The target was a 2Fe-2S ferredoxin-type domain-containing protein from Spirochaetota.

Target sequence: MTIDFILNGEDVSIKAEPLERLSELLRDRFGLSSLMSDCLDGICGKCILLLDGRLVNSCLVPAFKVRGSEVISYEGFRSTEAHETVTRAFKEAGAELCGFCDAAVFMAAGSLLESAERPTDTDINETMSSVYCRCATPSVTLGAVRNAIESTMGGKYNRAR

Starting minibinder sequence: GSPHSQMVAAKLRKNLGESMQDIANLLRELEGKFASPADREEFLRKQRRYVEELEEIIRRAAQ

The predicted pose of the binder on its target:
């Protein structure tokens, strides 16, 4: 079937099998190499991306679901203010990542900055547990995420204008 | 299973439910648009395979 969607800010159209894995479609047809999938069963979290602002495991999403939607992969996320905030917060916290999980970790952290309300500690823990990362300690990683949220939402308890 | 595997299993159960609804909606949309009865049957086979694969993944993660 023909699937029309927005990918990293650009209108795209592709003929694809409706039930093929989204991660494979995006990696193979659009060259999105940030979409790693070591497991294909949702465990590692390296296939995460934003689908209409929601963090999803793209290796378990059928391709037809992106029809009429917007997809942001790490390649698109890198050019955003949220990415700058997250990466700066990780650098300031001394959170050294090994290059294998960086994209997924930054995507998960970035999704928390898009919240309409300040994320709770439970929200932060659940979101960051979407990625199985062995490169940095959880306490350092979560600290960096909390700092990124404060930088975005400091002095405010929501995104209201 | 581990706490991480249990969390994955819970997420997959929710995703499977949402995907089943979306696939049913897609099938209703495609009804009458299949080039042949064989093409419709092939879609239904792929749907069953997708469901079976997710159910197996969920079962393994929950153990």
């Amino acid at each position: 079937m023909t699937i029309d969607f927005i990918l990293n800010g650009e209108d795209v159209s592709i003929k694809a099998e409706p039930l093929e894995r989204l991660s494979e479609l995006l990696r193979d047809r659009f060259g999105l190499s940030s979409l790693m999938s070591d497991c294909l069963d949702g465990i590692c979290g390296k296939c995460i991306l934003l689908l209409d602002g929601r963090l999803v495991n793209s290796c378990l999403v059928p391709a037809f679901k992106v029809r009429g939607s917007e997809v942001i992969s790490y390649e698109g996320f890198r050019s955003t203010e949220a990415h700058e905030t997250v990466t700066r917060a990780f650098k300031e916290a001394g959170a050294e990542l090994c290059g294998f999980c960086d994209a997924a970790v930054f995507m998960a952290a970035g999704s928390l900055l898009e919240s309409a309300e300040r994320p709770t500690d439970t929200d932060i823990n659940e979101t960051m547990s979407s990625v199985y990362c062995r490169c940095a300690t959880p306490s350092v990683t979560l600290g960096a995420v909390r700092n990124a949220i404060e930088s975005t939402m400091g002095g405010k308890y929501n995104r209201a204008r | 299973g581990s706490p991480h595997s249990q969390m994955v299993a819970a997420k997959l159960r929710k995703n499977l439910g949402e995907s089943m609804q979306d696939i049913a909606n897609l099938l209703r949309e495609l009804e009458g648009k299949f080039a042949s009865p064989a093409d419709r049957e092939e879609f239904l086979r792929k749907q069953r395979r997708y469901v079976e694969e997710l159910e197996e993944i969920i079962r393994r993660a929950a153990q």

All structures and changes in binding described here were computed, not measured.

The first mutant, H4K with I57V, seemed in the prediction to bind about as strongly as the starting design, which remained the reference. On the binder's first helix, His4 had hydrogen-bonded to the backbone of target Ile43, whereas lysine only grazed target Ser129 and Tyr132. On the second helix, shortening Ile57 to valine loosened its packing against target Asp41. Neither original contact appeared essential.

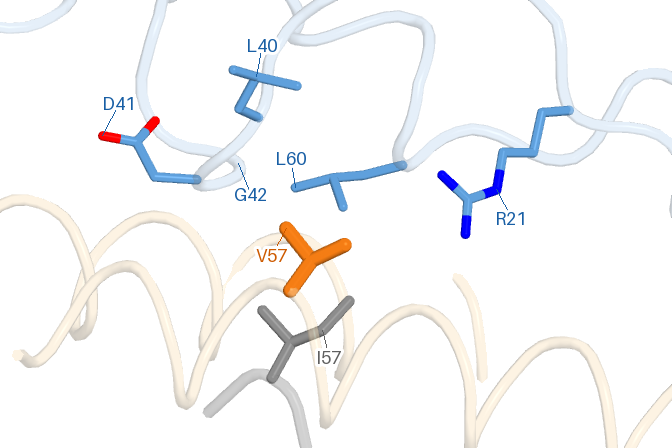
I57V, with the old side chain in gray, the new one in orange, and target residues including Leu40, Asp41 and Gly42 in blue. Each close-up shows one of several predicted models, with close polar atoms joined by dashes; the description keeps to bonds found in a majority of the models.

Put simply, I23L with L26F left the binder's predicted grip about as it was. Binder position 23 kept target Phe64 but lost Leu19, while the ring at 26 extended leucine's contacts with target Pro18 and Phe64 to Met1 and Arg67. The gain and loss may have offset each other, and neither replacement was kept.

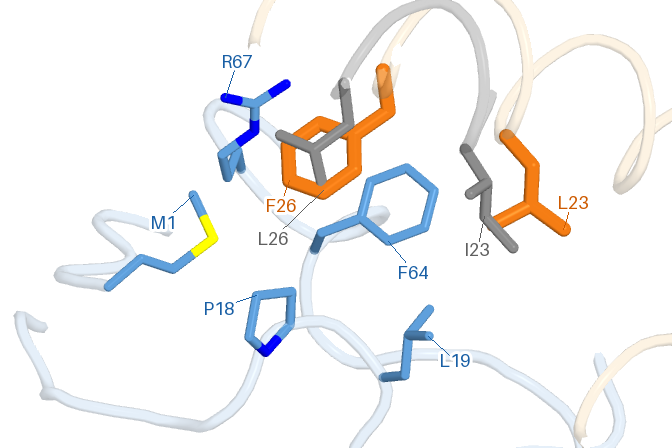
I23L and L26F beside target Met1, Pro18, Leu19, Phe64 and Arg67.

The predicted effect of N15Q was stronger binding. Asn15, midway along the binder's first helix, had made no lasting contact. Glutamine, one methylene longer, lay against target Val56, Asn57 and Leu60 and hydrogen-bonded to the Asn57 backbone. The binder also shifted, bringing its Ser19 into a hydrogen bond with the backbone of target Leu60. The extra reach probably let an idle position join the interface, and this mutant became the reference.

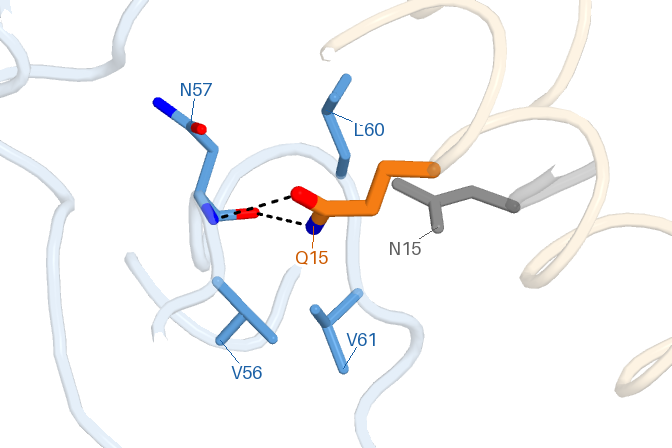
N15Q with target Val56, Asn57, Leu60 and Val61.

When Q47S was introduced, the modelled complex was about as tight as before. Gln47, on the binder's second helix, had only brushed target Leu19, and serine did the same, so there was apparently little to lose. The reference was unchanged.

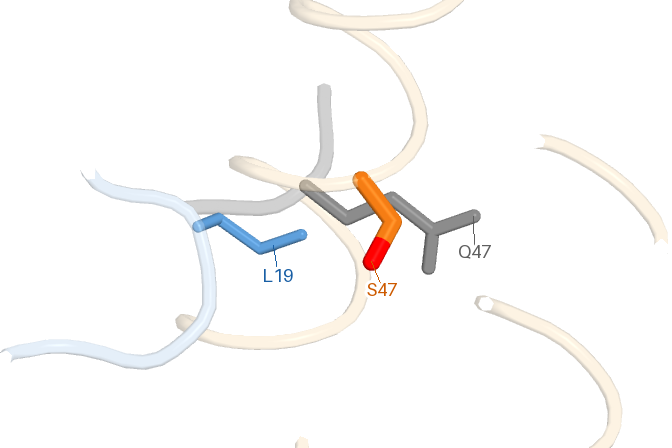
Q47S next to target Leu19.

For the binder carrying D22Y and R60F, predicted association was strongly disfavored relative to the reference. Binder Asp22 had rested against target Phe64 and formed a salt bridge with Lys65, while binder Arg60 had scarcely reached target Leu40 and Asp41. The mutant could not be placed reliably on the target. Trading a paired charge for a bulky ring was a plausible cause, but the two replacements were not separated.

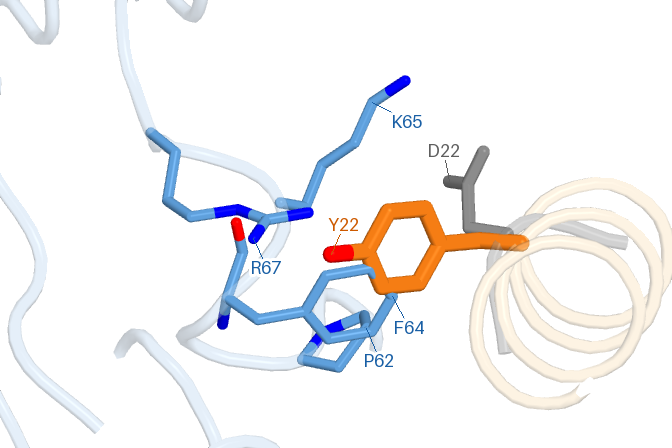
D22Y laid onto the earlier design's pose, with target Pro62, Phe64, Lys65 and Arg67.

Due to F43H and Y50K together, the computed interaction was severely undermined, and no convincing bound arrangement emerged. On the binder's second helix, Phe43 had covered target Leu19, while Tyr50 had packed against target Leu19, Arg21 and Pro62 and hydrogen-bonded to the Leu60 backbone. More polar side chains presumably suited this largely nonpolar patch poorly, and lysine would also have put a positive charge near target Arg21.

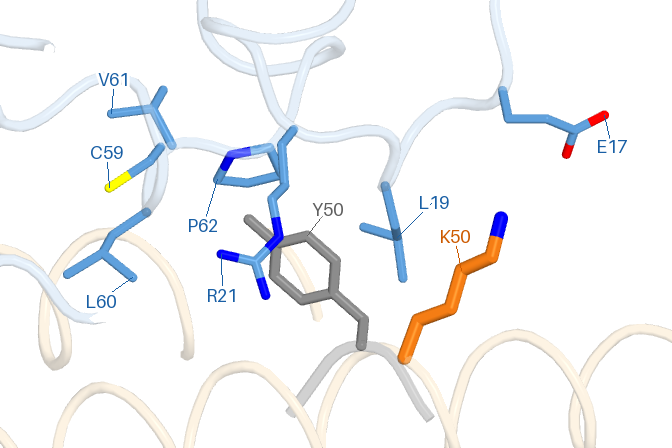
Y50K among target residues including Leu19, Arg21, Leu60 and Pro62.

The mutant with V8T and S19T seemed, as modelled, to bind about as strongly as the reference and was not kept. Binder position 8 moved from target Tyr132 to Ile43. At binder position 19, threonine gave up serine's hydrogen bond to the backbone of target Leu60 and leaned on Pro62 instead. These modest changes in side chain appeared to exchange contacts of similar worth.

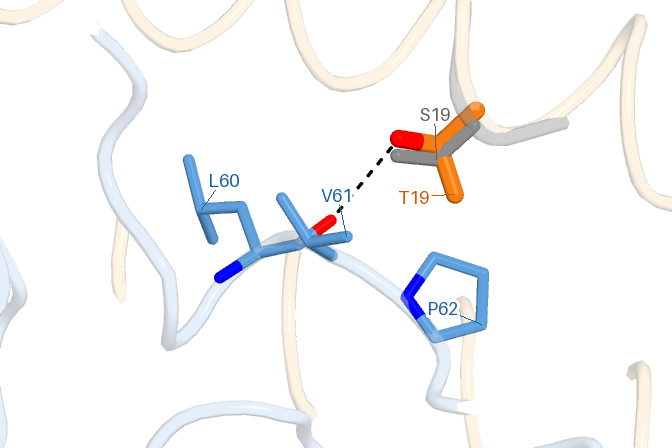
S19T alongside target Leu60, Val61 and Pro62.

In short, Q15Y with L26K was predicted to make the binder stick far less tightly. The pair removed both the fit of binder Gln15 against target Val56, Asn57 and Leu60 and the nonpolar contact of binder Leu26 with target Phe64. The new side chains could not be located with confidence. Tyrosine may have been too bulky, or lysine too polar for its site, and either could have accounted for the loss.

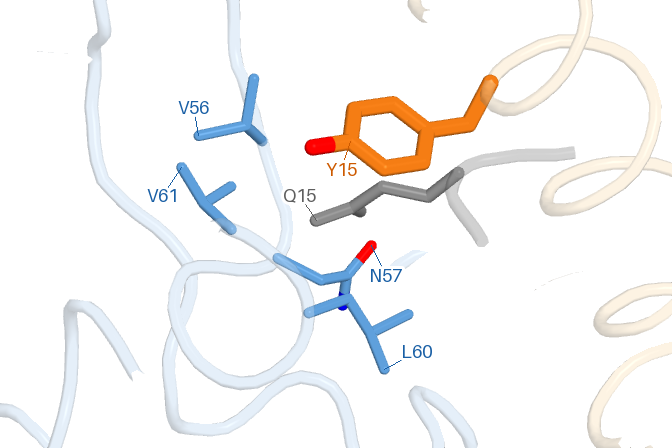
Q15Y near target Val56, Asn57, Leu60 and Val61.

The expected effect of E29Y was much weaker binding. Glu29, toward the end of the binder's first helix, had formed a salt bridge with target Arg67, which a neutral tyrosine could not reproduce. As a single replacement, this tied the loss to position 29, although without a dependable model of the complex, the missing charge could not be distinguished from the added bulk.

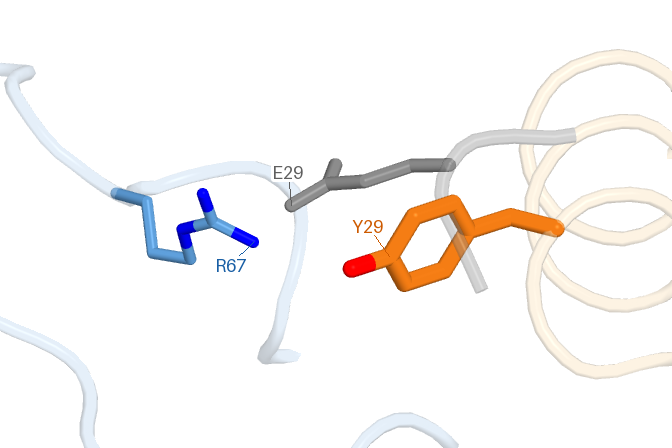
E29Y and target Arg67.

When Q15E and Y50I were introduced, the predicted complex was far weaker and its geometry uncertain. Glutamate kept the shape of binder Gln15 but lacked the amide that could donate a hydrogen bond to the backbone of target Asn57, and it brought a charge to a packed site. Isoleucine had neither the ring of binder Tyr50 nor a hydroxyl to offer the backbone of target Leu60. Both changes may have contributed.

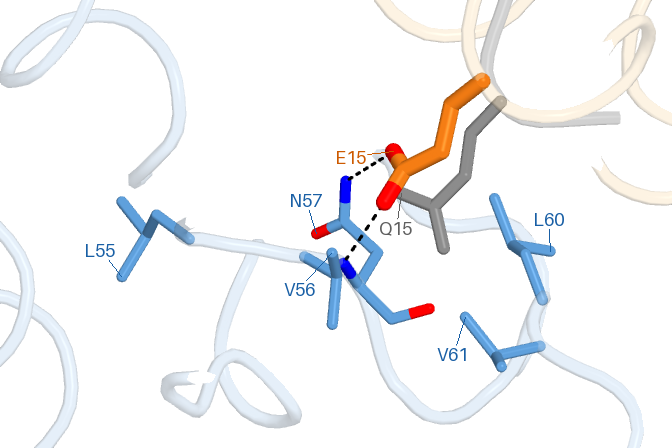
Q15E with target Leu55, Val56, Asn57, Leu60 and Val61.

For the binder carrying S2Y, computed association was on par with the reference. Position 2 lay in the binder's N-terminal loop, where neither serine nor tyrosine held a steady contact. Small gains elsewhere, including a hydrogen bond from binder Arg60 to the backbone of target Leu40, brought no clear advantage, and serine stayed.

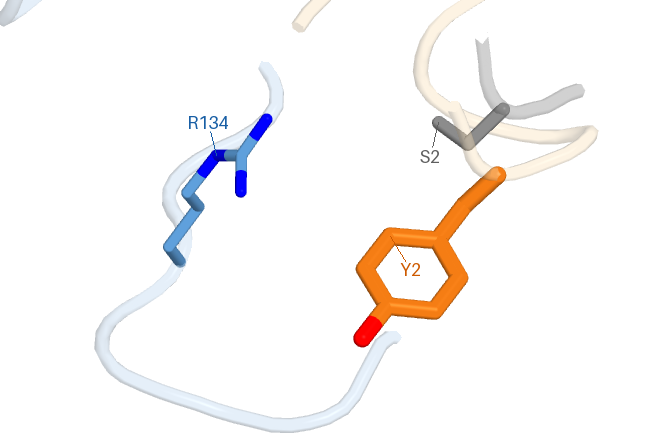
S2Y shown with target Arg134.

Owing to L26I and R60I, the modelled interaction was badly weakened, leaving no trustworthy placement of the binder. Its Leu26 had packed against target Phe64, and its Arg60 had only skimmed target Leu40 and Asp41. Those contacts did not readily explain so large a loss. Isoleucine branches close to the backbone and may have fitted poorly at 26, but neither replacement was tested alone.

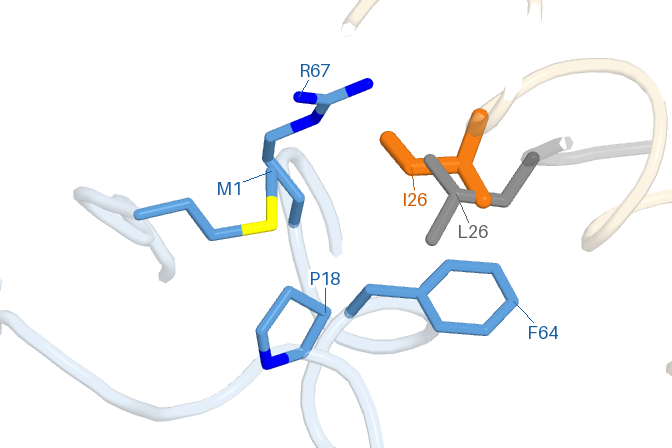
L26I beside target Met1, Pro18, Phe64 and Arg67.

The L12V and S19A mutant appeared to match the reference in predicted binding and was not carried forward. Binder position 12 kept target Leu60 while exchanging Asn57 for Gly42. Alanine at binder position 19 lost the hydrogen bond to the backbone of target Leu60, though binder Gln15 gained one to target Asn57. As with threonine earlier, the serine's bond looked dispensable.

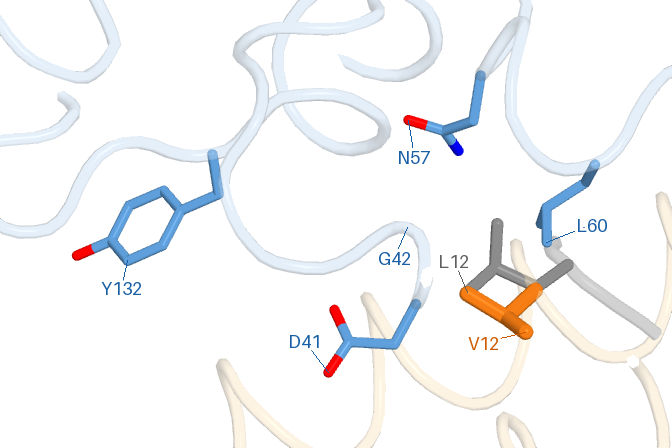
L12V among target Asp41, Gly42, Asn57, Leu60 and Tyr132.

Put plainly, V8S with R59E made the binder hold less tightly in the prediction. Binder Val8 had packed against target Tyr132, and the smaller, polar serine found no stable partner. Binder position 59 made no consistent contact as either arginine or glutamate. Lost packing at 8 was the simpler explanation, though the charge reversal could have acted at a distance or on the binder's own helix.

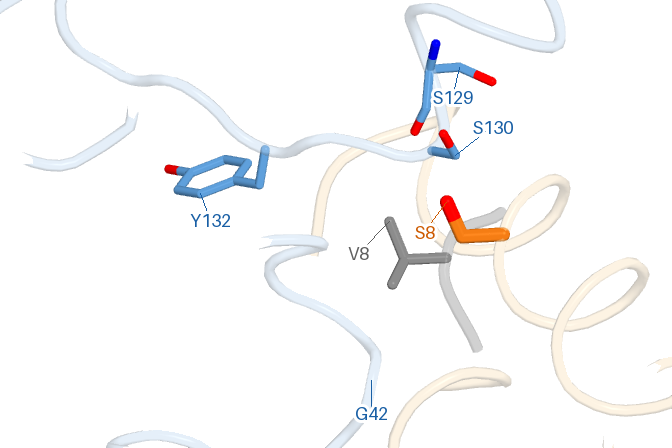
V8S near target Gly42, Ser129, Ser130 and Tyr132.

The computed effect of Y50Q was a large drop in binding, with no well-defined complex. Glutamine could still form hydrogen bonds, but it lacked the broad ring that binder Tyr50 had set against target Leu19, Arg21 and Pro62, and it may have fallen short of the Leu60 backbone. This replacement isolated position 50 and agreed with both double mutants that had removed the tyrosine.

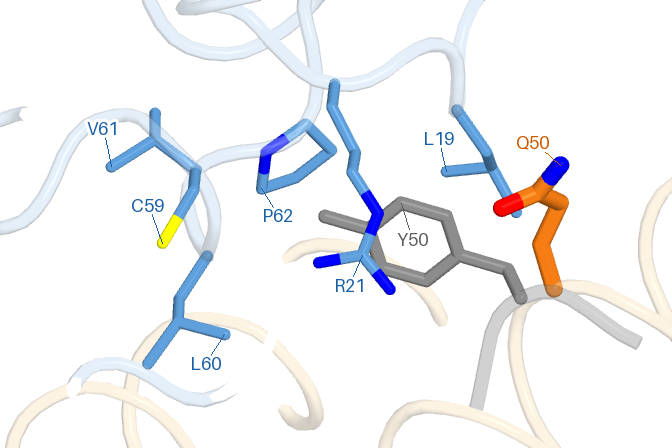
Y50Q with target residues including Leu19, Arg21, Leu60 and Pro62.

When L26E was introduced, the complex was predicted to be far weaker, and the binder's position became unclear. A carboxylate replaced the leucine that had lain on target Phe64, and stripping water from a charge beside that ring would probably have been costly. The earlier mutant with lysine here fitted the same reading, that binder position 26 needed a nonpolar side chain.

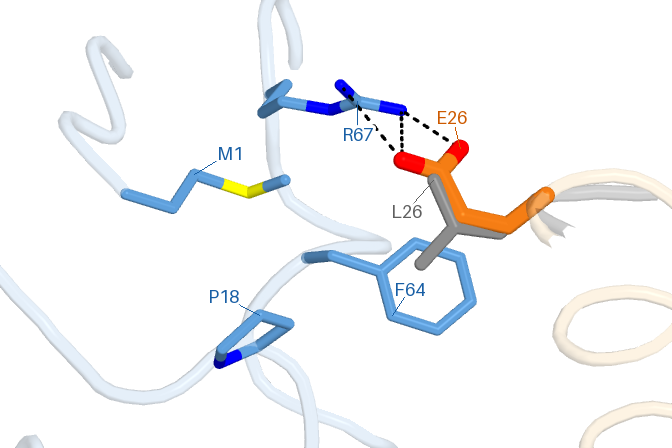
L26E next to target Met1, Pro18, Phe64 and Arg67.

For the binder carrying L26F and L54A, predicted association was strongly favored, and this mutant became the reference. Binder Phe26 spread from target Phe64 onto Met1, Pro18 and Arg67. On the second helix, alanine at 54 gave up leucine's contact with target Leu60, which now met binder Leu16 and lost binder Leu12. Since L26F had made the same contacts without benefit alongside I23L, the smaller residue at 54 may have mattered, although this pair alone could not establish that.

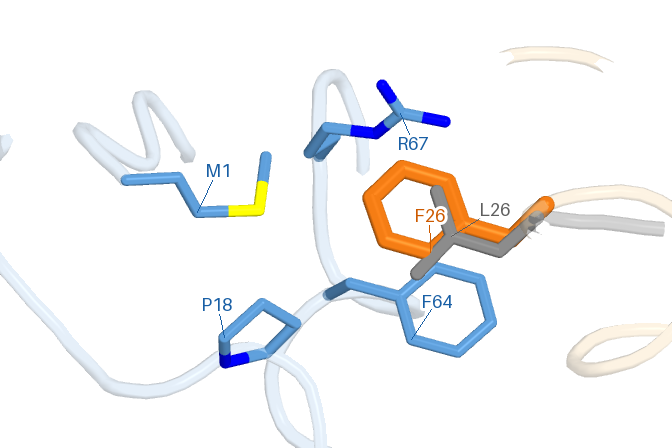
L26F with target Met1, Pro18, Phe64 and Arg67.

Due to F26L and A54G, the modelled interaction was reinforced, making this mutant the reference. Back as leucine, binder position 26 kept target Met1, Pro18 and Phe64 but lost Arg67. Binder Gly54 came into slight contact with target Arg21 and Leu60, where alanine had held none. Farther off, binder His4 hydrogen-bonded to the backbone of target Val131, and binder Lys11 met target Ser130. Glycine usually destabilizes a helix, so closer seating on the target may have repaid that cost.

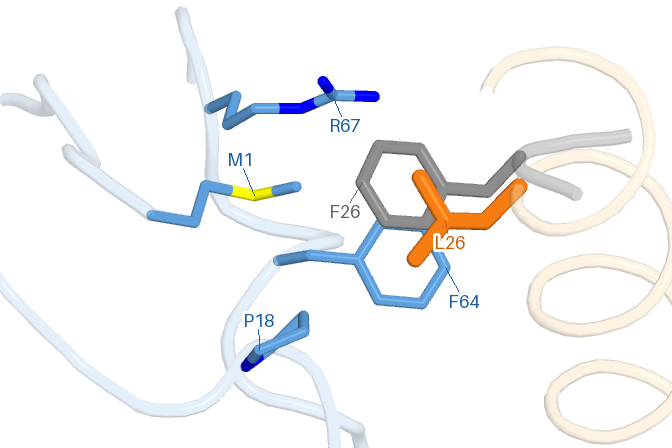
F26L alongside target Met1, Pro18, Phe64 and Arg67.

The Q15I mutant seemed by prediction to bind about as strongly as the reference, which was retained. Isoleucine kept contact with target Asn57 but lost glutamine's backbone hydrogen bond and its packing against target Val56 and Leu60. The binder shifted, bringing its Met7 onto target Glu126 and its Lys14 near the like-charged target Arg54. The glutamine's hydrogen bond was apparently not required in this background, though the contacts did not show clearly what compensated.

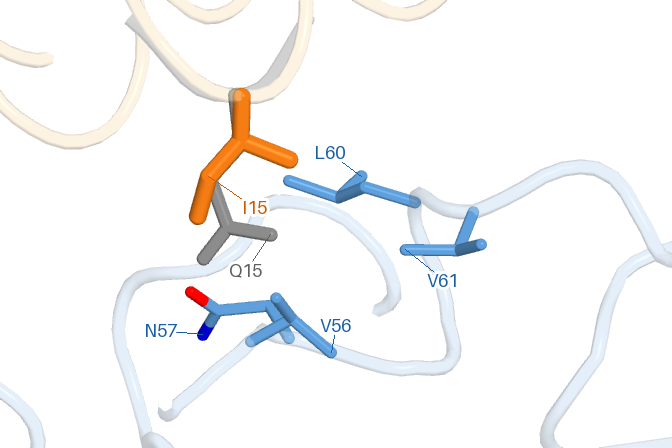
Q15I beside target Val56, Asn57, Leu60 and Val61.

The best design overall came from the F26L and A54G mutant: GSPHSQMVAAKLRKQLGESMQDIANLLRELEGKFASPADREEFLRKQRRYVEEGEEIIRRAAQ

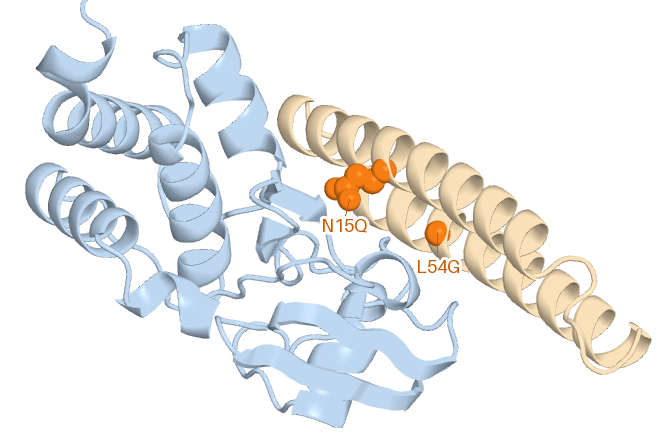
The whole final complex, with the target in pale blue, the binder in pale orange and the positions changed from the start, N15Q and L54G, as orange spheres.

This design was predicted to bind far more strongly than the start, with a confidently modelled interface, yet it differed only by N15Q and L54G. Because position 26 had returned to leucine, the whole gain after N15Q belonged to position 54. Binder Leu54 had touched the target, but its bulk had probably obstructed a better fit.

Taken together, the predictions favored a binder with tyrosine at 50, its ring against target Arg21 and Pro62 and its hydroxyl available to the backbone around Leu60. They favored leucine or phenylalanine at 26, over target Pro18 and Phe64, and a very small residue at 54, glycine or alanine. At 15, glutamine did better than asparagine, and isoleucine served about equally once binder Gly54 was present. Glutamate was preferred to tyrosine at 29, opposite target Arg67. The cases for binder Asp22, opposite target Lys65, and for binder Val8 and Arg60 rested on double mutants and were less certain.

Binder positions 2, 4, 12, 19, 23, 47 and 57 tolerated the replacements tried. What the predictions disfavored was removing the tyrosine at 50, putting a charge at 26, exchanging the salt-bridging acids for bulky rings, and filling position 54 with a side chain as large as leucine.